The starting design was an 89-residue minibinder with three helices and a trailing loop, modelled against a DUF3256 family protein from Bacteroidales.

Target sequence: MRKLIYIITFSILSISMASAQNIIEVINTMPNTIITNLDAAQKDLLISNPDDTTGITISLDRYGELKRLAMTADFIAIKTSDAGSTQIKLLPLINDSKIICVVKTVYDSQKKVSDSQMQFYTTKWMPIPGTDLFPKVTKEWFIKPDVDRNSQDFINAYAAIDMDPVMITLSSSDYNLSAQFMIKGYLSDEEYKKVQPYLIEEPKIFLWDRISYKSTDPK

Starting design: SDKWLKYAKQFLKDKEDPSKVKFENDEEKKLYKAYIDQLKIMIKQADDQLADMDDDEDKEDFYDFANKQFLAFFMFMGGVLPNINVFPQ

Predicted starting complex, target first:
């Protein structure tokens, strides 16, 4: 048991570089590497009429179209193609400055499959490595805790899951996210029947604690 | 692991000199210097405490604490100075 008092301290320097940014500023400064083929006029359309919940469709001319799915002061969700969406959220830090979280999801709605990629940035769009901000979520997170790991039925079922498809949904109303295991659509009905008894089908919820996302799972 | 303590030391080696950093204005440069001064203090505090430790279990426990402190520092610094790359690549 550690009883020594460890001391590593720093002062919080809070100066007007403060990123009291809103989603409008985020979109206005967004580089084309985040959403390609989006010029300044198209960005203006994307952030227009923030109270309009019916969705705004933006033409990208020969590159297709975007549809705004949701927008708040710190969040936007966009259908970026027939098979892709992008969610962007401002997350507060301890000093109420912000960072940007981007979730890109690829999906096929006919097969009911999806998979998400997450990346973090400063409010000037400098990449932040995500390995300390969000844990790698794998199939292991979705195995029931009381399974018999030595049973042949489990061993076969576990081996049949050969990928980690996870859909990440950022909350529009708070700073949480959910991670859903999307394996069902990747397996035949017969294969899924064999793995389902061992799976946690509910999403895992993560809370943003002003430094990183933390799992809500009991320890 | 001592990941963030190691990174902090390397960051000072590479970026302590403000002439190696592009600033948008004098306010940003001044704030950056203040954060560098705090980082030096944090590293000295960590090194001084490690010097008093003899066994690997105590060191690993301290490294866990230090990683949290340095991560929080760089998150805070990066949030306040968003135009400056303060994170590992």
């Amino acid at each position: 048991m550690r009883k020594l008092i460890y001391i590593i301290t720093f002062s919080i320097l809070s100066i007007s570089m403060a990123s009291a940014q809103n989603i409008i500023e985020v979109i206005n400064t967004m580089p084309n590497t985040i959403i390609t083929n989006l010029d300044a006029a198209q960005k203006d359309l994307l952030i227009s009429n923030p109270d309009d919940t019916t969705g705004i469709t933006i033409s990208l001319d020969r590159y297709g179209e975007l549809k705004r799915l949701a927008m708040t002061a710190d969040f936007i969700a966009i259908k970026t193609s027939d098979a892709g969406s992008t969610q962007i959220k401002l997350l507060p830090l301890i000093n109420d400055s912000k960072i940007i979280c981007v979730v890109k999801t690829v999906y096929d709605s006919q097969k009911k499959v999806s998979d998400s990629q997450m990346q973090f940035y400063t409010t000037k769009w400098m990449p932040i490595p995500g390995t300390d901000l969000f844990p790698k979520v794998t199939k292991e997170w979705f195995i029931k805790p009381d399974v018999d790991r030595n049973s042949q039925d489990f061993i076969n079922a576990y081996a049949a899951i050969d990928m980690d498809p996870v859909m990440i949904t950022l909350s529009s109303s708070d700073y949480n996210l959910s991670a859903q295991f999307m394996i069902k659509g990747y397996l035949s009905d017969e294969e899924y029947k064999k793995v389902q008894p061992y799976l946690i089908e509910e999403p895992k919820i993560f809370l943003w604690d002003r430094i990183s996302y933390k799992s809500t799972d009991p320890k | 692991s001592d990941k963030w303590l190691k990174y902090a030391k390397q960051f000072l080696k590479d970026k302590e000199d403000p002439s190696k950093v592009k600033f948008e204005n004098d306010e940003e440069k001044k704030l950056y210097k203040a954060y560098i001064d705090q980082l030096k203090i944090m590293i000295k505090q960590a090194d001084d405490q490690l010097a008093d430790m003899d066994d690997d279990e105590d060191k690993e426990d301290f490294y866990d604490f230090a990683n949290k402190q340095f991560l929080a520092f760089f998150m805070f610094m990066g949030g306040v100075l968003p135009n400056i790359n303060v994170f590992p690549q």

Every structure and binding outcome described here was computed rather than measured.

The binder's second and third helices held the target's N-terminal stretch. Binder Met42, Phe62, Phe65 and Phe73 lay against a row formed by target Tyr6, Ile8 and Phe10, while binder Gln38, Gln45, Gln49 and Gln69 hydrogen-bonded to that stretch's backbone. The first helix met target Asp132, and the tail ran along target residues 122 to 129. This design was the first reference, and a mutant replaced the reference only by ranking above it.

The D61E/M75Y mutant was predicted to bind worse than the reference. In the binder's third helix, Asp61 had hydrogen-bonded to target Tyr6, and Met75 had rested against target Leu133. The mutant could not be placed reliably on the target. A displaced hydrogen bond or an ill-fitting ring might have been responsible, but the two changes could not be separated.

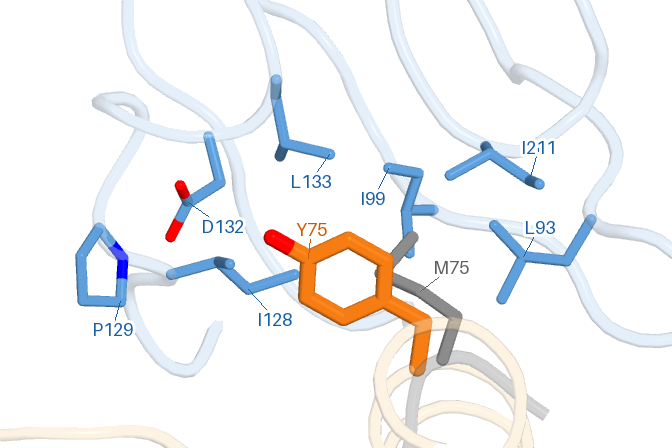
M75Y is shown near target Leu93, Ile99 and Leu133, with the old side chain gray, the new one orange and target residues blue. Each close-up shows one of several predicted models, with close polar atoms joined by dashes; the discussion ignores those that don't recur across predictions.

K68R was expected to improve binding. Lys68, in the binder's third helix, had no lasting contact, whereas arginine formed a salt bridge with target Asp209 and leaned on target Ile211. Its longer reach and broad charged end probably outweighed the nearby positive charge of target Lys214. The change was carried forward in the new reference.

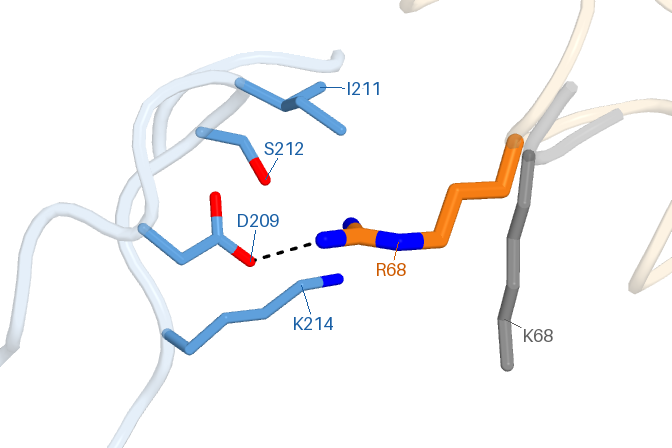
K68R is shown with target Asp209, Ile211, Ser212 and Lys214.

For the binder carrying Q49N, the modelled association was on par with the reference. The shorter amide in the second helix kept its hydrogen bond to the backbone of target Ile7 but no longer packed against that residue. That packing therefore seemed dispensable, although other contacts shifted too. The glutamine stayed.

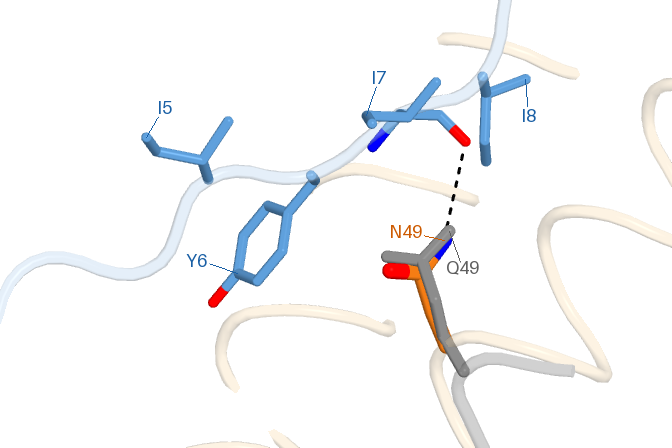
Q49N is shown beside target Ile5, Tyr6, Ile7 and Ile8.

R68K/L71V was a large regression in predicted binding. Binder Arg68 had paired with target Asp209, and Leu71, a turn along the same helix, had touched target Asp132 and Ile211. No dependable complex emerged. Because restoring the lysine left L71V as the only difference from the starting design, the shorter, beta-branched valine probably added to the cost of losing the salt bridge.

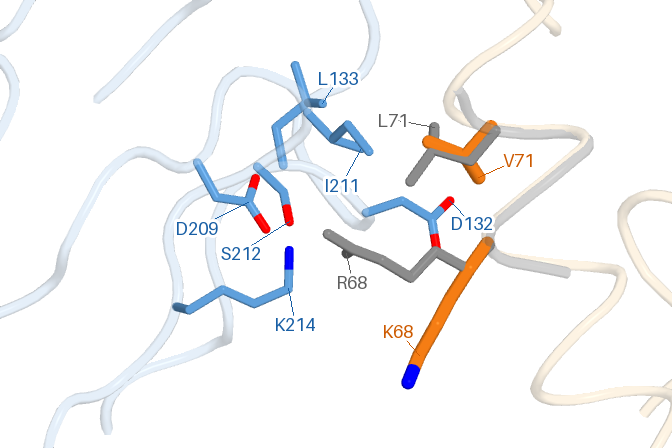
R68K/L71V is shown among target Asp132, Leu133, Asp209 and Ile211.

With K3E, the computed affinity was neither clearly raised nor lowered. Lys3, in the binder's first helix, had formed a salt bridge with target Asp132, and glutamate found no steady partner. Salt bridges often add little when water can solvate both charges, which may explain why reversing this one was tolerated. The reference kept its lysine.

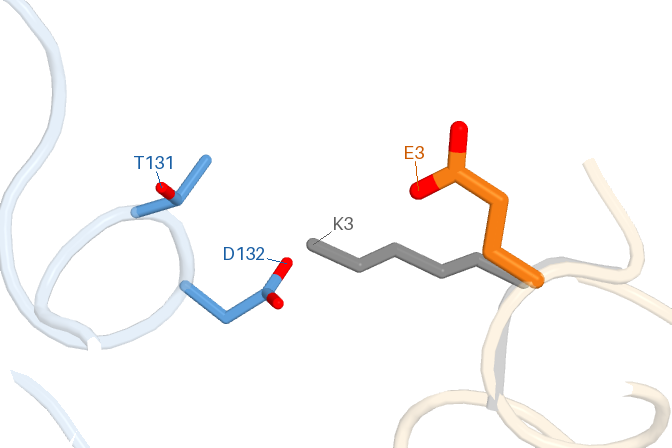
K3E is shown next to target Thr131 and Asp132.

According to the prediction, Q38L/V80Y bound worse than the reference. Leucine at binder position 38 kept contact with target Phe10 and added Leu13, but could not make the glutamine's hydrogen bond to the backbone of target Ser11. Binder Val80, in the third helix, had only grazed the target, while tyrosine settled against target Ile15. Elsewhere, binder Leu71, Met75 and Pro82 lost contacts with target Ile211, Ile99 and Thr122, respectively. The new nonpolar contacts apparently did not repay these losses.

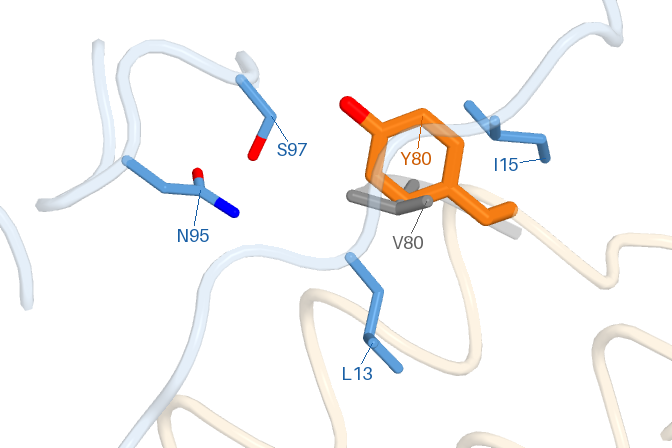
V80Y is shown with target Leu13, Ile15, Asn95 and Ser97.

The E27K/L81R mutant was predicted to bind far worse. Neither Glu27, in the binder's second helix, nor Leu81, in its trailing loop, had held a steady contact with the target, and the mutant gave no trustworthy arrangement to inspect. The contacts did not explain this result.

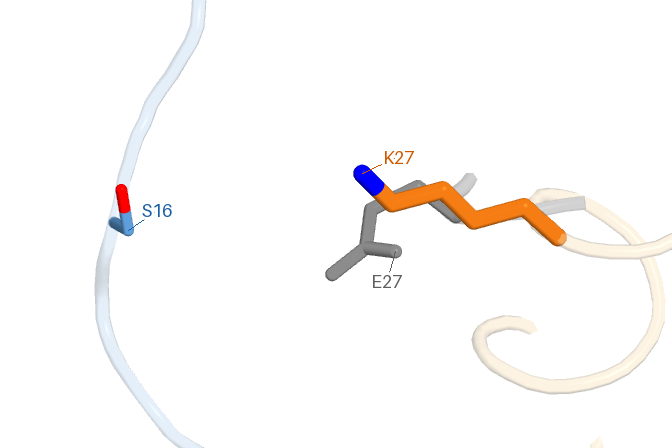
E27K is shown with target Ser16.

M75R was expected to weaken binding greatly. In the reference, binder Met75 nestled among target Leu93, Ile99 and Leu133, and with arginine there the binder's placement became uncertain. This single change suggested that the hydrophobic patch suited a flexible nonpolar side chain and offered nothing to compensate for burying a charge.

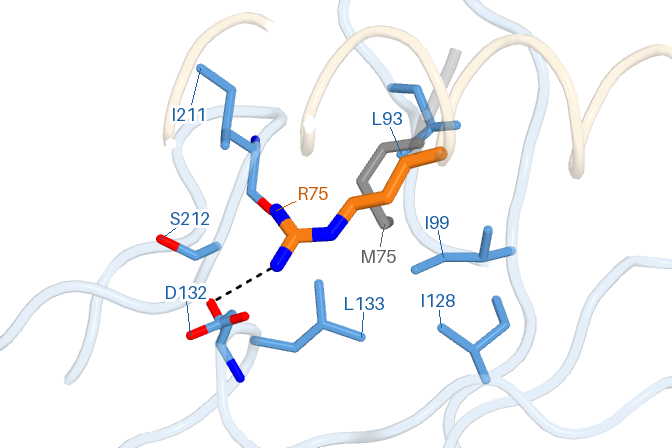
M75R is shown among target Leu93, Ile99, Leu133 and Ile211.

With Q38N, the modelled association roughly matched the reference. Binder Gln38 had touched target Phe10 and bonded to the backbone of Ser11. Asparagine still hydrogen-bonded to target Ser11 and lay against Ile12 instead. Keeping a polar link to the serine may have made the shorter side chain acceptable, but the change was not adopted.

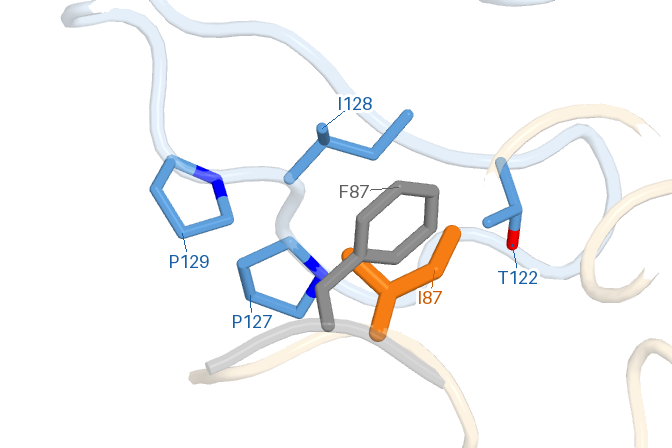
Q38N is shown alongside target Thr9, Phe10, Ser11 and Ile12.

D58L/F87I marked a steep drop in predicted binding. Asp58, in the binder's third helix, had touched target Leu4, and Phe87, in its tail, had covered target Ile128 and Pro129. The mutant had no reliable placement. Aromatic rings stack well on proline, so losing the ring was a plausible cause, though neither change was tested alone.

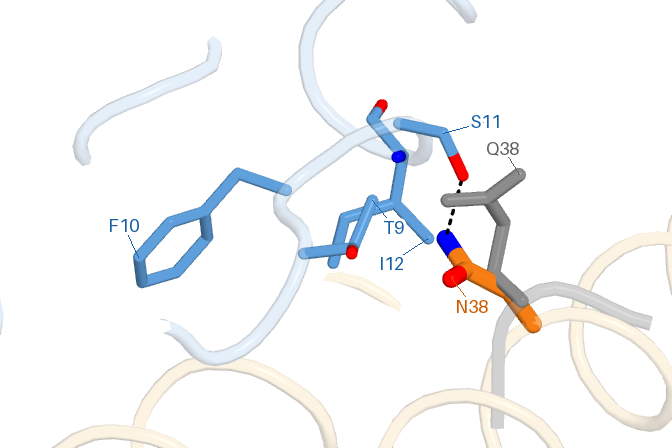
F87I is shown near target Pro127, Ile128 and Pro129.

With L71N, the computed affinity was sharply lowered. Binder Leu71 had lain against target Asp132 and Ile211, and the asparagine mutant yielded no convincing complex. Asparagine resembles leucine in shape but is polar and less comfortable in a helix. Together with the earlier valine, it suggested that this position needed a nonpolar, helix-friendly side chain with leucine's reach.

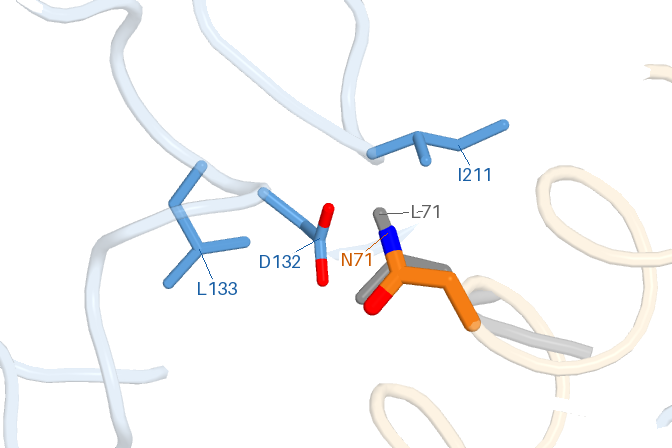
L71N is shown with target Asp132, Leu133 and Ile211.

According to the prediction, A46L/F62A bound about as well as the reference. Ala46, in the binder's second helix, had only brushed target Ile8, and leucine made no lasting contact. Trimming binder Phe62 to alanine gave up target Ile8 but kept Tyr6. Neighbours such as binder Phe65 may have covered this stretch well enough without the ring. Neither change was kept.

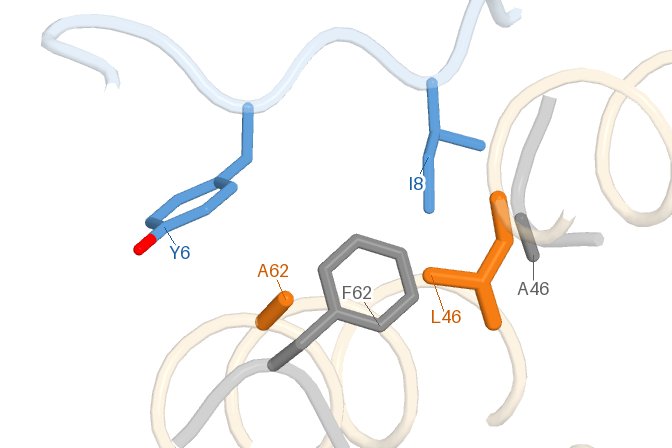
A46L/F62A is shown beside target Tyr6 and Ile8.

The Y35W/M75K mutant was predicted to bind far worse. Tyr35, in the binder's second helix, had rested on target Leu13, and binder Met75 on the target's hydrophobic patch. No new contacts could be assigned with confidence. The lysine echoed the earlier arginine by bringing a charge to that patch, although the bulkier tryptophan could also have contributed.

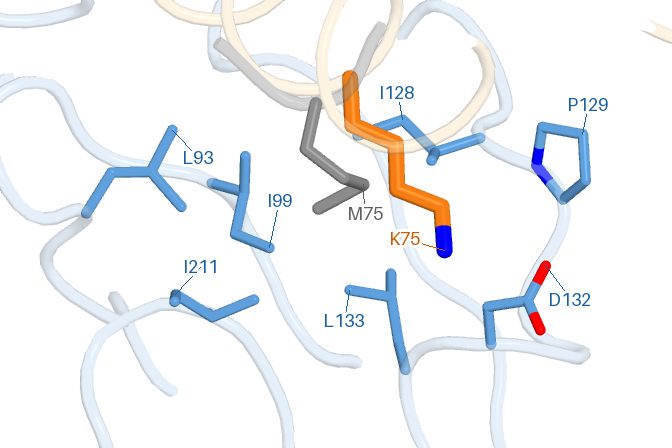
M75K is shown among target Leu93, Ile99 and Leu133.

L31I/F76L was expected to improve binding substantially. In the binder's second helix, residue 31 moved from target Leu13 to Ile15 and Met17. In the third, residue 76 kept target Phe10, Ile94 and Asn95 while trading Leu93 for Leu13. Binder Tyr35 also shifted from target Leu13 to Ile12 and Ile15, and binder Gln38 gained a hydrogen bond to target Ser11. The reshaped side chains may have let the target's N-terminal stretch settle more snugly, though neither could be credited alone. Both entered the reference.

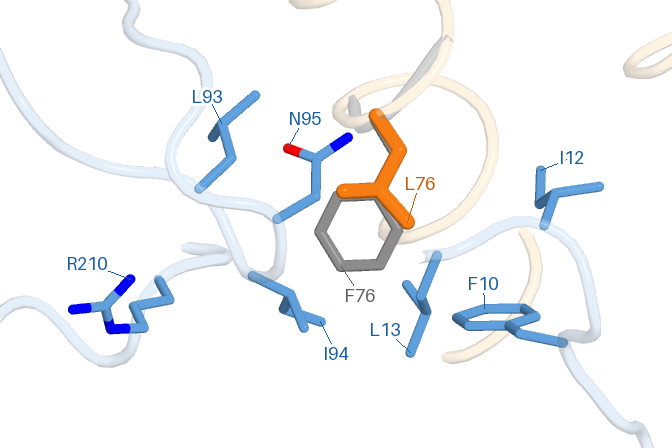
F76L is shown with target Phe10, Leu13, Leu93, Ile94 and Asn95.

For the binder carrying V21I/L76E, the modelled association was favored over the reference. Binder residue 21, in a loop, had no steady target contact before or after. Glutamate at binder position 76 gave up target Leu13 but still lay against Phe10, Ile94 and Asn95. It also hydrogen-bonded to the backbone of target Ile94 and Asn95 and to the Asn95 side chain. A carboxylate is well suited to accepting bonds from a loop's amide groups, which likely explained the gain, although V21I was not ruled out. Both changes were kept.

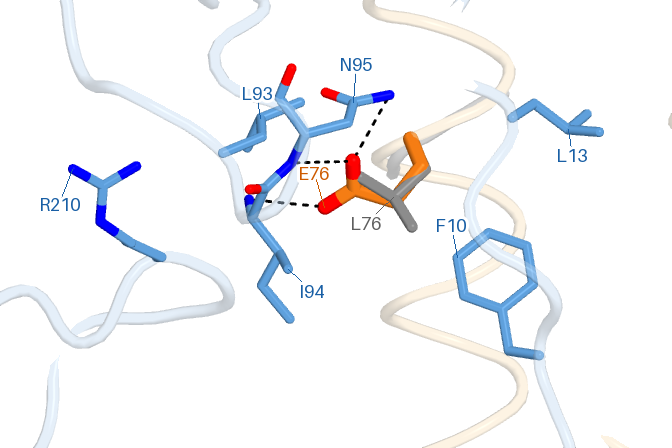
L76E is shown near target Phe10, Leu13, Ile94 and Asn95.

The best design overall thus carried V21I/L31I/K68R/F76E relative to the start. It ranked far above the starting design, and its interface was predicted with confidence.

Final design: SDKWLKYAKQFLKDKEDPSKIKFENDEEKKIYKAYIDQLKIMIKQADDQLADMDDDEDKEDFYDFANRQFLAFFMEMGGVLPNINVFPQ

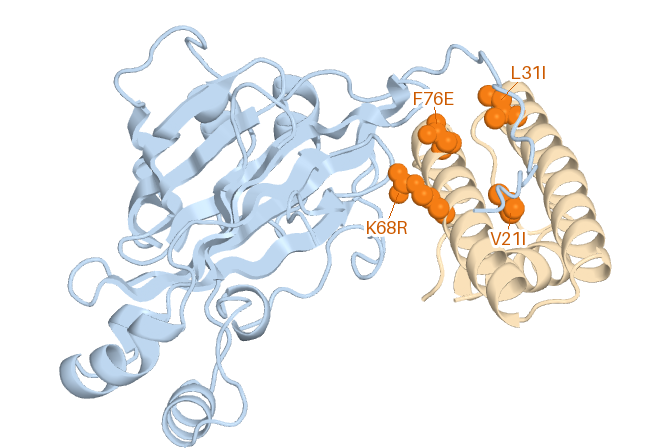
The final complex is shown with the target pale blue, the binder pale orange and the side chains that differ from the start as orange spheres.

For this target, the predictions favored a binder that held the N-terminal stretch in two ways. Nonpolar and aromatic side chains at binder positions 31, 35, 42, 65 and 73 covered its hydrophobic residues, and amides at 38, 45, 49 and 69 bonded along its backbone. On the binder's third helix, they favored Arg68 facing target Asp209, Leu71 against target Ile211, and Met75 in the patch of target Leu93, Ile99 and Leu133. Binder position 76 fared best in the design where glutamate bonded to target Ile94 and Asn95.

The binder's Lys3 salt bridge, its Phe62 ring and the length of its amides at 38 and 49 appeared negotiable. The predictions argued against a positive charge at binder position 75 and a polar or shorter side chain at 71. Less certainly, since these came in pairs, they also discouraged tyrosine at 75, a nonpolar residue at 38, and replacing the binder's Leu81 or Phe87.